# Mutating a minibinder against an IS66 family transposase

The target was an IS66 family transposase from Betaproteobacteria.

Target sequence: MVPLRRRSREFPAHLPREVVEHKPQGCDCPECGGRLRKLGEDASEMLDYVPGYFRVIRHVRPRLSCSRCAKVVQEAAPSRPIARGMAAAGLLAQVVVAKYADHTPLYRQAGIYRRAGIELDRATLASWVRESAALLQPLADAVGRYVREAQKIHTDDT

Starting binder sequence: QDEDKDKKEDKIIDKGIDIVIKKYKENFKFIKENAKDKEKRRRAIKENLYELIALFFELWAKFKQ

All structures and binding outcomes here were predicted by computer, and none was measured in an experiment.

## Phenylalanine 56 to aspartate

The first variant changed the binder's phenylalanine 56 to aspartate. In the binder's second helix, Phe56 had packed against the target's Leu136 and Leu139.

By the model, this variant was less likely to bind, and the starting design remained the running best. No reliable pose emerged. Burying a carboxylate against leucines costs it its water and offers no polar partner in return, which probably explains the loss.

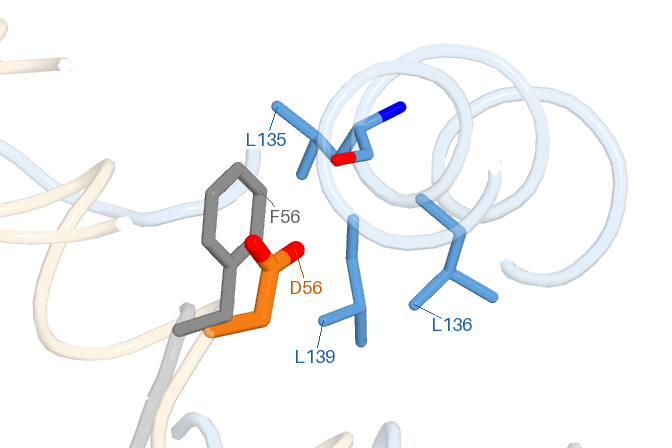
Phenylalanine 56 to aspartate near Leu135, Leu136 and Leu139, with the old side chain gray, the new one orange and the target's residues blue. The close-ups each come from a single predicted structure, whose polar contacts are dashed; some don't hold up in repeat predictions, and the text doesn't count them.

## Tyrosine 50 to glutamate

Tyr50, on the same binder helix, hydrogen-bonded to the backbone of the target's Tyr49 and lay against Pro51, Gly90, Ala93 and Gln94. This variant mutated tyrosine 50 to glutamate.

The model judged binding less likely, so the mutation was dropped. The binder could not be placed with confidence. A charged, flexible chain was presumably a poor substitute for a ring covering this largely nonpolar patch.

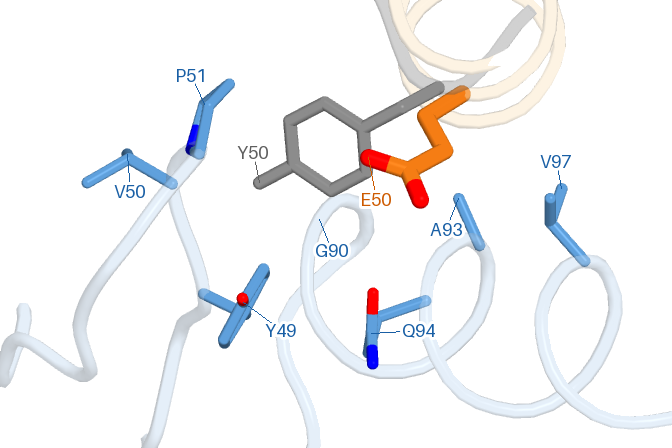
Tyrosine 50 to glutamate, with the target's Tyr49, Pro51, Gly90, Ala93 and Gln94.

## Isoleucine 53 to methionine

Next came isoleucine 53 to methionine, at a second-helix position that touched the target's Ala93 and Leu136.

Predicted binding was about as likely as before, and isoleucine stayed. Met53 kept those neighbors and reached the target's Val96 and Val97. Meanwhile, the binder's Phe56 picked up target Leu135, and its Leu49 lost target Val97. The longer chain seemed to redistribute hydrophobic packing without improving it.

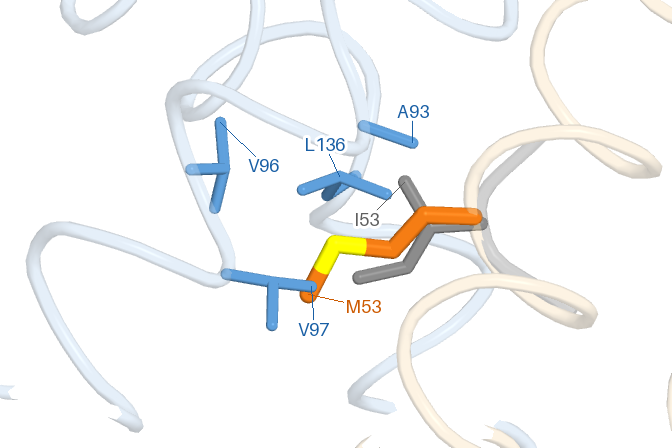
Isoleucine 53 to methionine among the target's Ala93, Val96, Val97 and Leu136.

## Glutamate 9 to arginine

In the binder's first helix, Glu9 had no consistent contact with the target. Mutating glutamate 9 to arginine reversed its charge.

This variant was more likely to bind, by the model, and became the running best. Arg9 only grazed the target's Ala134 and Leu135, too little to explain the gain. Removing an acid from this acid-rich stretch of the binder may have helped.

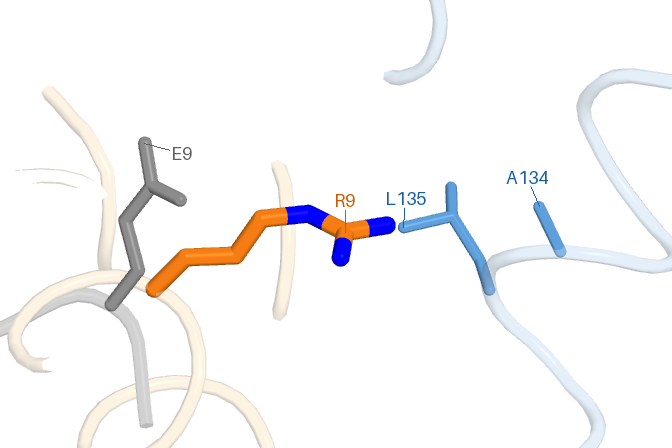
Glutamate 9 to arginine near the target's Ala134 and Leu135, with the old binder overlaid on the new pose.

## Arginine 9 to phenylalanine

The same position then went from arginine 9 to phenylalanine, replacing the side chain that had brushed the target's Ala134 and Leu135.

The model rated the variant less likely to bind, and arginine was retained. Phe9 found no lasting contact. Far along the binder, Trp60 lost its packing and backbone hydrogen bond with target Pro81, and Lys64 lost its bond to the backbone of target Arg80. This suggested a shifted pose, though its cause was unclear.

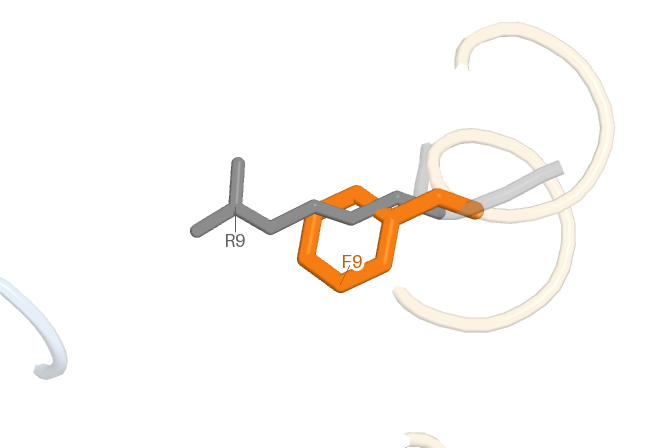
Arginine 9 to phenylalanine, with the old binder overlaid on the new pose and no target residue near enough to draw.

## Isoleucine 21 to phenylalanine, glutamate 47 to leucine, tyrosine 50 to phenylalanine and alanine 54 to lysine

This variant combined isoleucine 21 to phenylalanine in the first helix with glutamate 47 to leucine, tyrosine 50 to phenylalanine and alanine 54 to lysine in the second. Ile21 had packed on the target's Ala142 and Val143, while Glu47 had no steady partner. Tyr50 had covered the patch around target Pro51 and bonded to the Tyr49 backbone, and Ala54 had skimmed target Ala89, Gly90 and Ala93.

Together they made binding more likely in the model, and all four entered the running best. Phe21 extended its reach to the target's Leu139 and Tyr146, although the binder's Phe56 let go of Leu139. Leu47 lightly touched target Pro51. Phe50 gave up the hydrogen bond but kept the packing and also rested on target Tyr49. Lys54 lay against the target's Ala89 and Gly90, near the like-charged Arg55. Broader nonpolar coverage may have helped, but no single mutation could be credited.

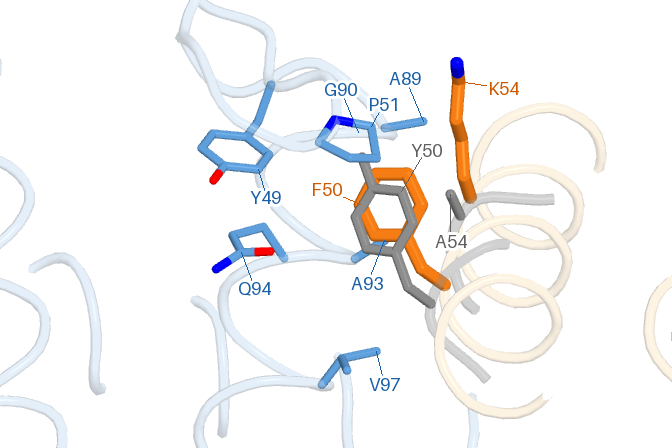
Tyrosine 50 to phenylalanine and alanine 54 to lysine, with the target's Tyr49, Pro51, Ala89, Gly90, Ala93 and Gln94.

## Lysine 46 to valine

The binder's Lys46, in the second helix, leaned on the target's Val97 and formed a salt bridge with Asp102. This variant changed lysine 46 to valine.

Binding became less likely, by the model, so lysine stayed. Val46 scarcely reached the target's Val97, Ala101 and Asp102. The binder's Arg42 took over the salt bridge and Phe56 regained target Leu139, but Ile17 lost that leucine and Trp60 lost target Pro81. Lysine probably suited the site by supplying both a long stem for packing and a charged tip.

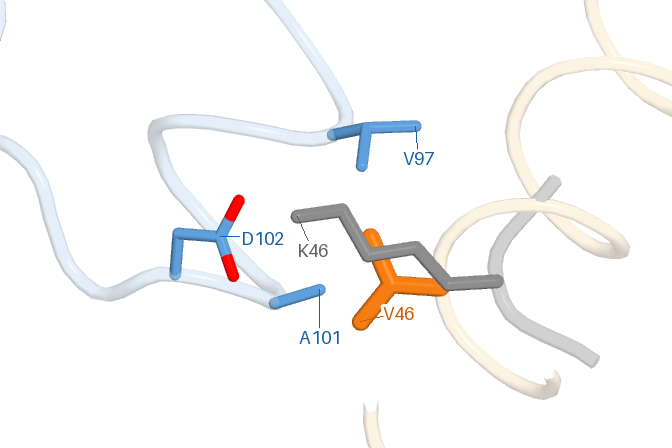
Lysine 46 to valine beside the target's Val97, Ala101 and Asp102.

## Lysine 29 to glutamine

The mutation of lysine 29 to glutamine altered a first-helix residue that only glanced off the target's Tyr146.

The model saw no real change in the likelihood of binding, and the running best stood. Gln29 made no persistent contact, suggesting that the lysine's light touch had contributed little.

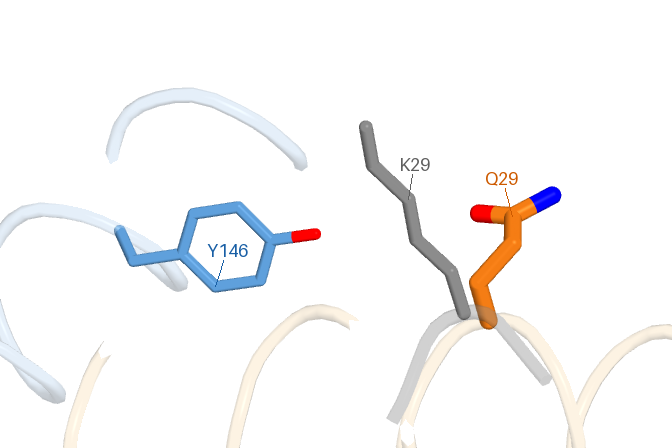
Lysine 29 to glutamine near the target's Tyr146.

## Lysine 54 to tyrosine

Lys54 of the binder packed on the target's Ala89 and Gly90, close to the positive Arg55. Here the mutation was lysine 54 to tyrosine.

By the model, this variant was far less likely to bind, and it was set aside. Tyr54 still touched Ala89 and Gly90, but the binder's Trp60 and Lys64 lost their hydrogen bonds to the target backbone at Pro81 and Arg80. Perhaps the rigid ring displaced the helix where a small alanine or flexible lysine could fit. Removing an apparent charge repulsion did not make up for whatever was lost.

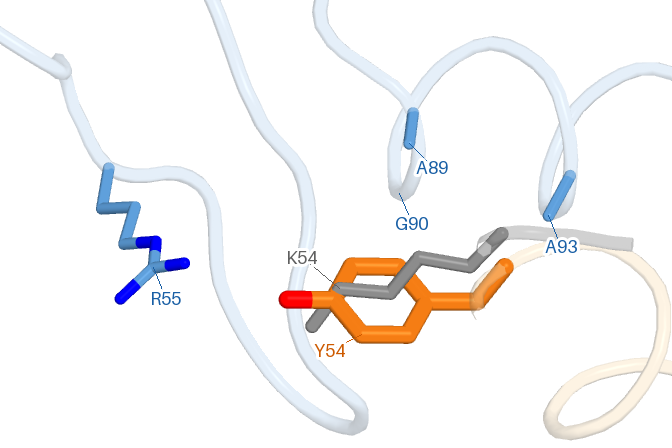
Lysine 54 to tyrosine, with the target's Arg55, Ala89, Gly90 and Ala93.

## Alanine 61 to lysine

Near the end of the second helix, alanine 61 was mutated to lysine. Ala61 had nestled against Arg80 and Pro81 in a target loop, and its backbone had hydrogen-bonded to Ser79.

The predicted chance of binding fell sharply, and alanine was kept. The model found no trustworthy pose. Such a close approach probably left no room for a long side chain, especially a positive one beside the target's Arg80.

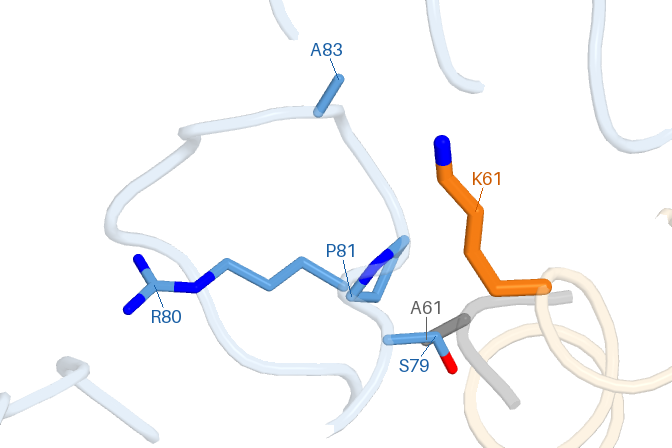
Alanine 61 to lysine against the target's Ser79, Arg80, Pro81 and Ala83.

## Leucine 52 to alanine

Changing leucine 52 to alanine shortened a second-helix side chain that had no regular contact with the target.

The variant was far more likely to bind, by the model, and took over as the running best. Ala52 did not engage the target either, so the contacts offered no explanation. Alanine favors helices, and its small size might have let the binder's two helices settle together differently.

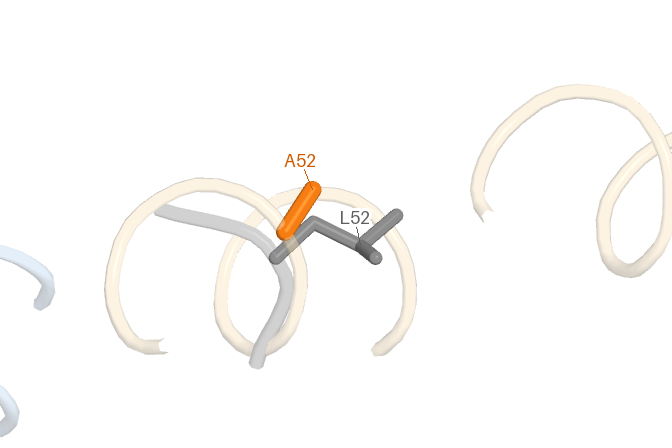
Leucine 52 to alanine, with no target residue close enough to show.

## Tryptophan 60 to phenylalanine

The binder's Trp60, late in the second helix, packed on the target's Pro81 and Leu135 and hydrogen-bonded to the Pro81 backbone. This variant changed tryptophan 60 to phenylalanine.

Binding was about equally likely in the model, and tryptophan remained. Phe60, which lacks the indole NH, kept only Leu135. The Pro81 contacts therefore seemed dispensable. Their loss in earlier variants may have been a symptom of a shifted helix more than a cause of poorer predictions.

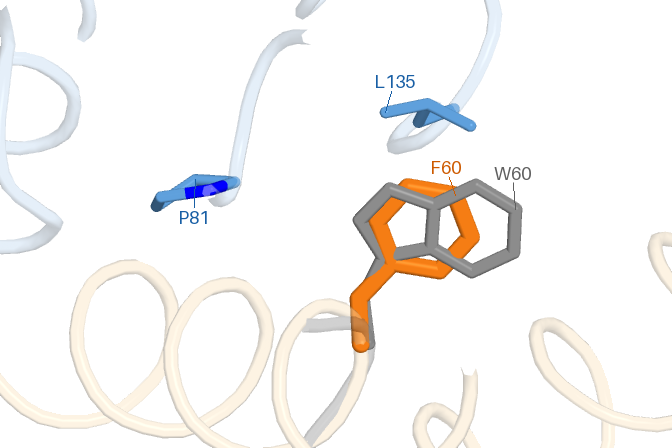
Tryptophan 60 to phenylalanine beside the target's Pro81 and Leu135.

## Lysine 32 to phenylalanine

This variant mutated lysine 32 to phenylalanine in the first helix, where the lysine had made only faint contact with the target's His154.

The model found it less likely to bind, and it was not carried forward. Phe32 packed on the target's Val147, and the binder's Lys29 settled on target Tyr146. However, the binder's Phe28 lost both of those residues, and its Tyr24 lost target Val143. The new ring apparently competed with existing packing.

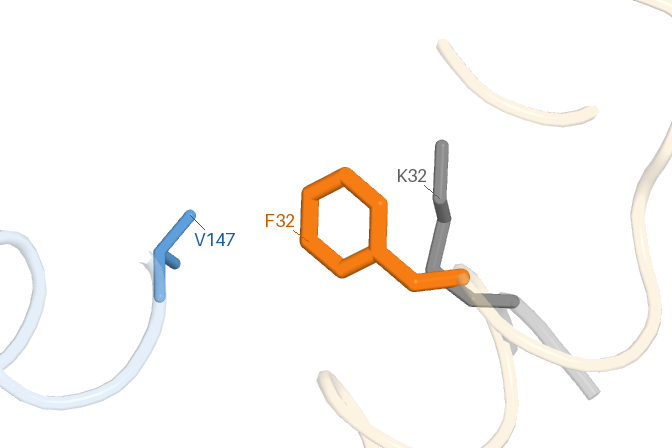
Lysine 32 to phenylalanine at the target's Val147, with the old binder overlaid on the new pose.

## Isoleucine 17 to threonine

Ile17, midway along the binder's first helix, rested on the target's Leu139. The mutation was isoleucine 17 to threonine.

More likely to bind by the model, this variant became the running best. Thr17 touched both Pro138 and Leu139 of the target. The binder's Ile13 also gained Pro138, and Lys64 hydrogen-bonded to target Ser79, although Phe21 lost Leu139. Threonine is branched like isoleucine but smaller, which may have let the helix sit closer to the proline.

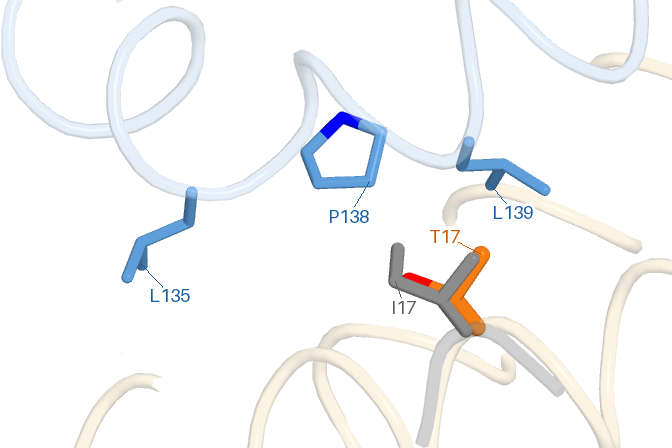
Isoleucine 17 to threonine, with the target's Leu135, Pro138 and Leu139.

## Arginine 9 to leucine

The binder's Arg9, still just grazing the target's Ala134 and Leu135, was the site of the next mutation, arginine 9 to leucine.

The modelled likelihood of binding was essentially unchanged, so arginine stayed. Leu9 had no stable target contact. In this background, neither the positive charge nor the light touch seemed necessary, and the contacts did not reveal why glutamate and phenylalanine had fared worse.

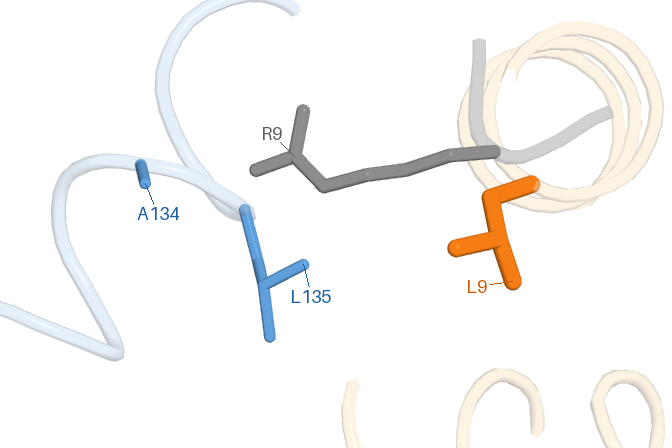
Arginine 9 to leucine near the target's Ala134 and Leu135.

## Tyrosine 24 to tryptophan

In the first helix, the binder's Tyr24 packed on the target's Val143 and Val147. This variant changed tyrosine 24 to tryptophan.

It was about as likely to bind as the running best, by the model, and was not adopted. Trp24 added target Tyr146, while the binder's Phe28 lost Val147. The larger ring appeared to trade one contact for another.

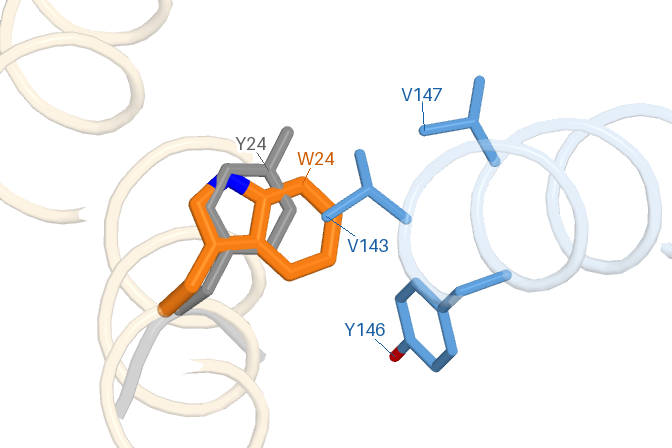
Tyrosine 24 to tryptophan against the target's Val143, Tyr146 and Val147.

## The overall best design

The best design was the threonine 17 variant, which also carried Arg9, Phe21, Leu47, Phe50, Ala52 and Lys54. By the model, it was far more likely to bind than the starting design, and its interface was predicted with confidence.

Final binder sequence: QDEDKDKKRDKIIDKGTDIVFKKYKENFKFIKENAKDKEKRRRAIKLNLFEAIKLFFELWAKFKQ

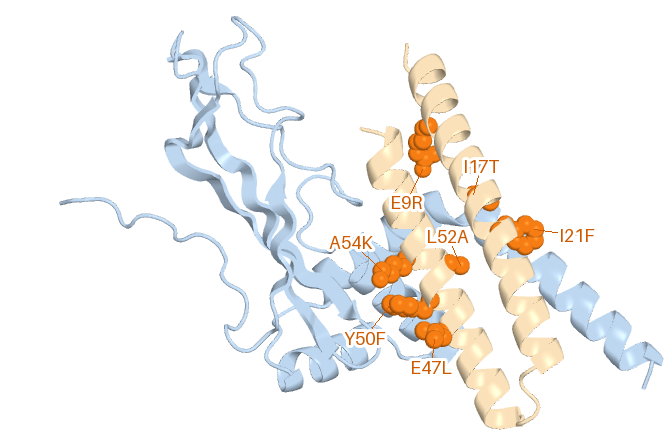
The final complex, with the target pale blue, the binder pale orange and the side chains that differ from the start as orange spheres.

## What this target wants from a binder

The predictions favored two helices presenting mostly nonpolar side chains. On the binder's first helix, Ile13, Thr17, Val20, Phe21, Tyr24 and Phe28 followed the target's helical surface from Leu135 to Ala150, with the smaller threonine preferred at 17 and either tyrosine or tryptophan accepted at 24.

On the second helix, the favored arrangement placed aromatic rings at 50, 56 and 57 and isoleucine or methionine at 53, covering the target's Pro51, Ala89 to Gln94, Leu135 and Leu136. Phe57 was never varied, so its role was inferred from contacts alone. The model also preferred lysine at 46 to pair with target Asp102 and a small residue at 61 against the target's Ser79 to Pro81 loop, while accepting tryptophan or phenylalanine at 60. Away from the interface, it strongly favored alanine over leucine at 52.

The predictions argued against acids at binder positions 9, 50 and 56, a short nonpolar residue at 46, a long positive one at 61, and added rings at 9, 32 or 54. A new contact was no guarantee of a better prediction when neighboring residues lost theirs.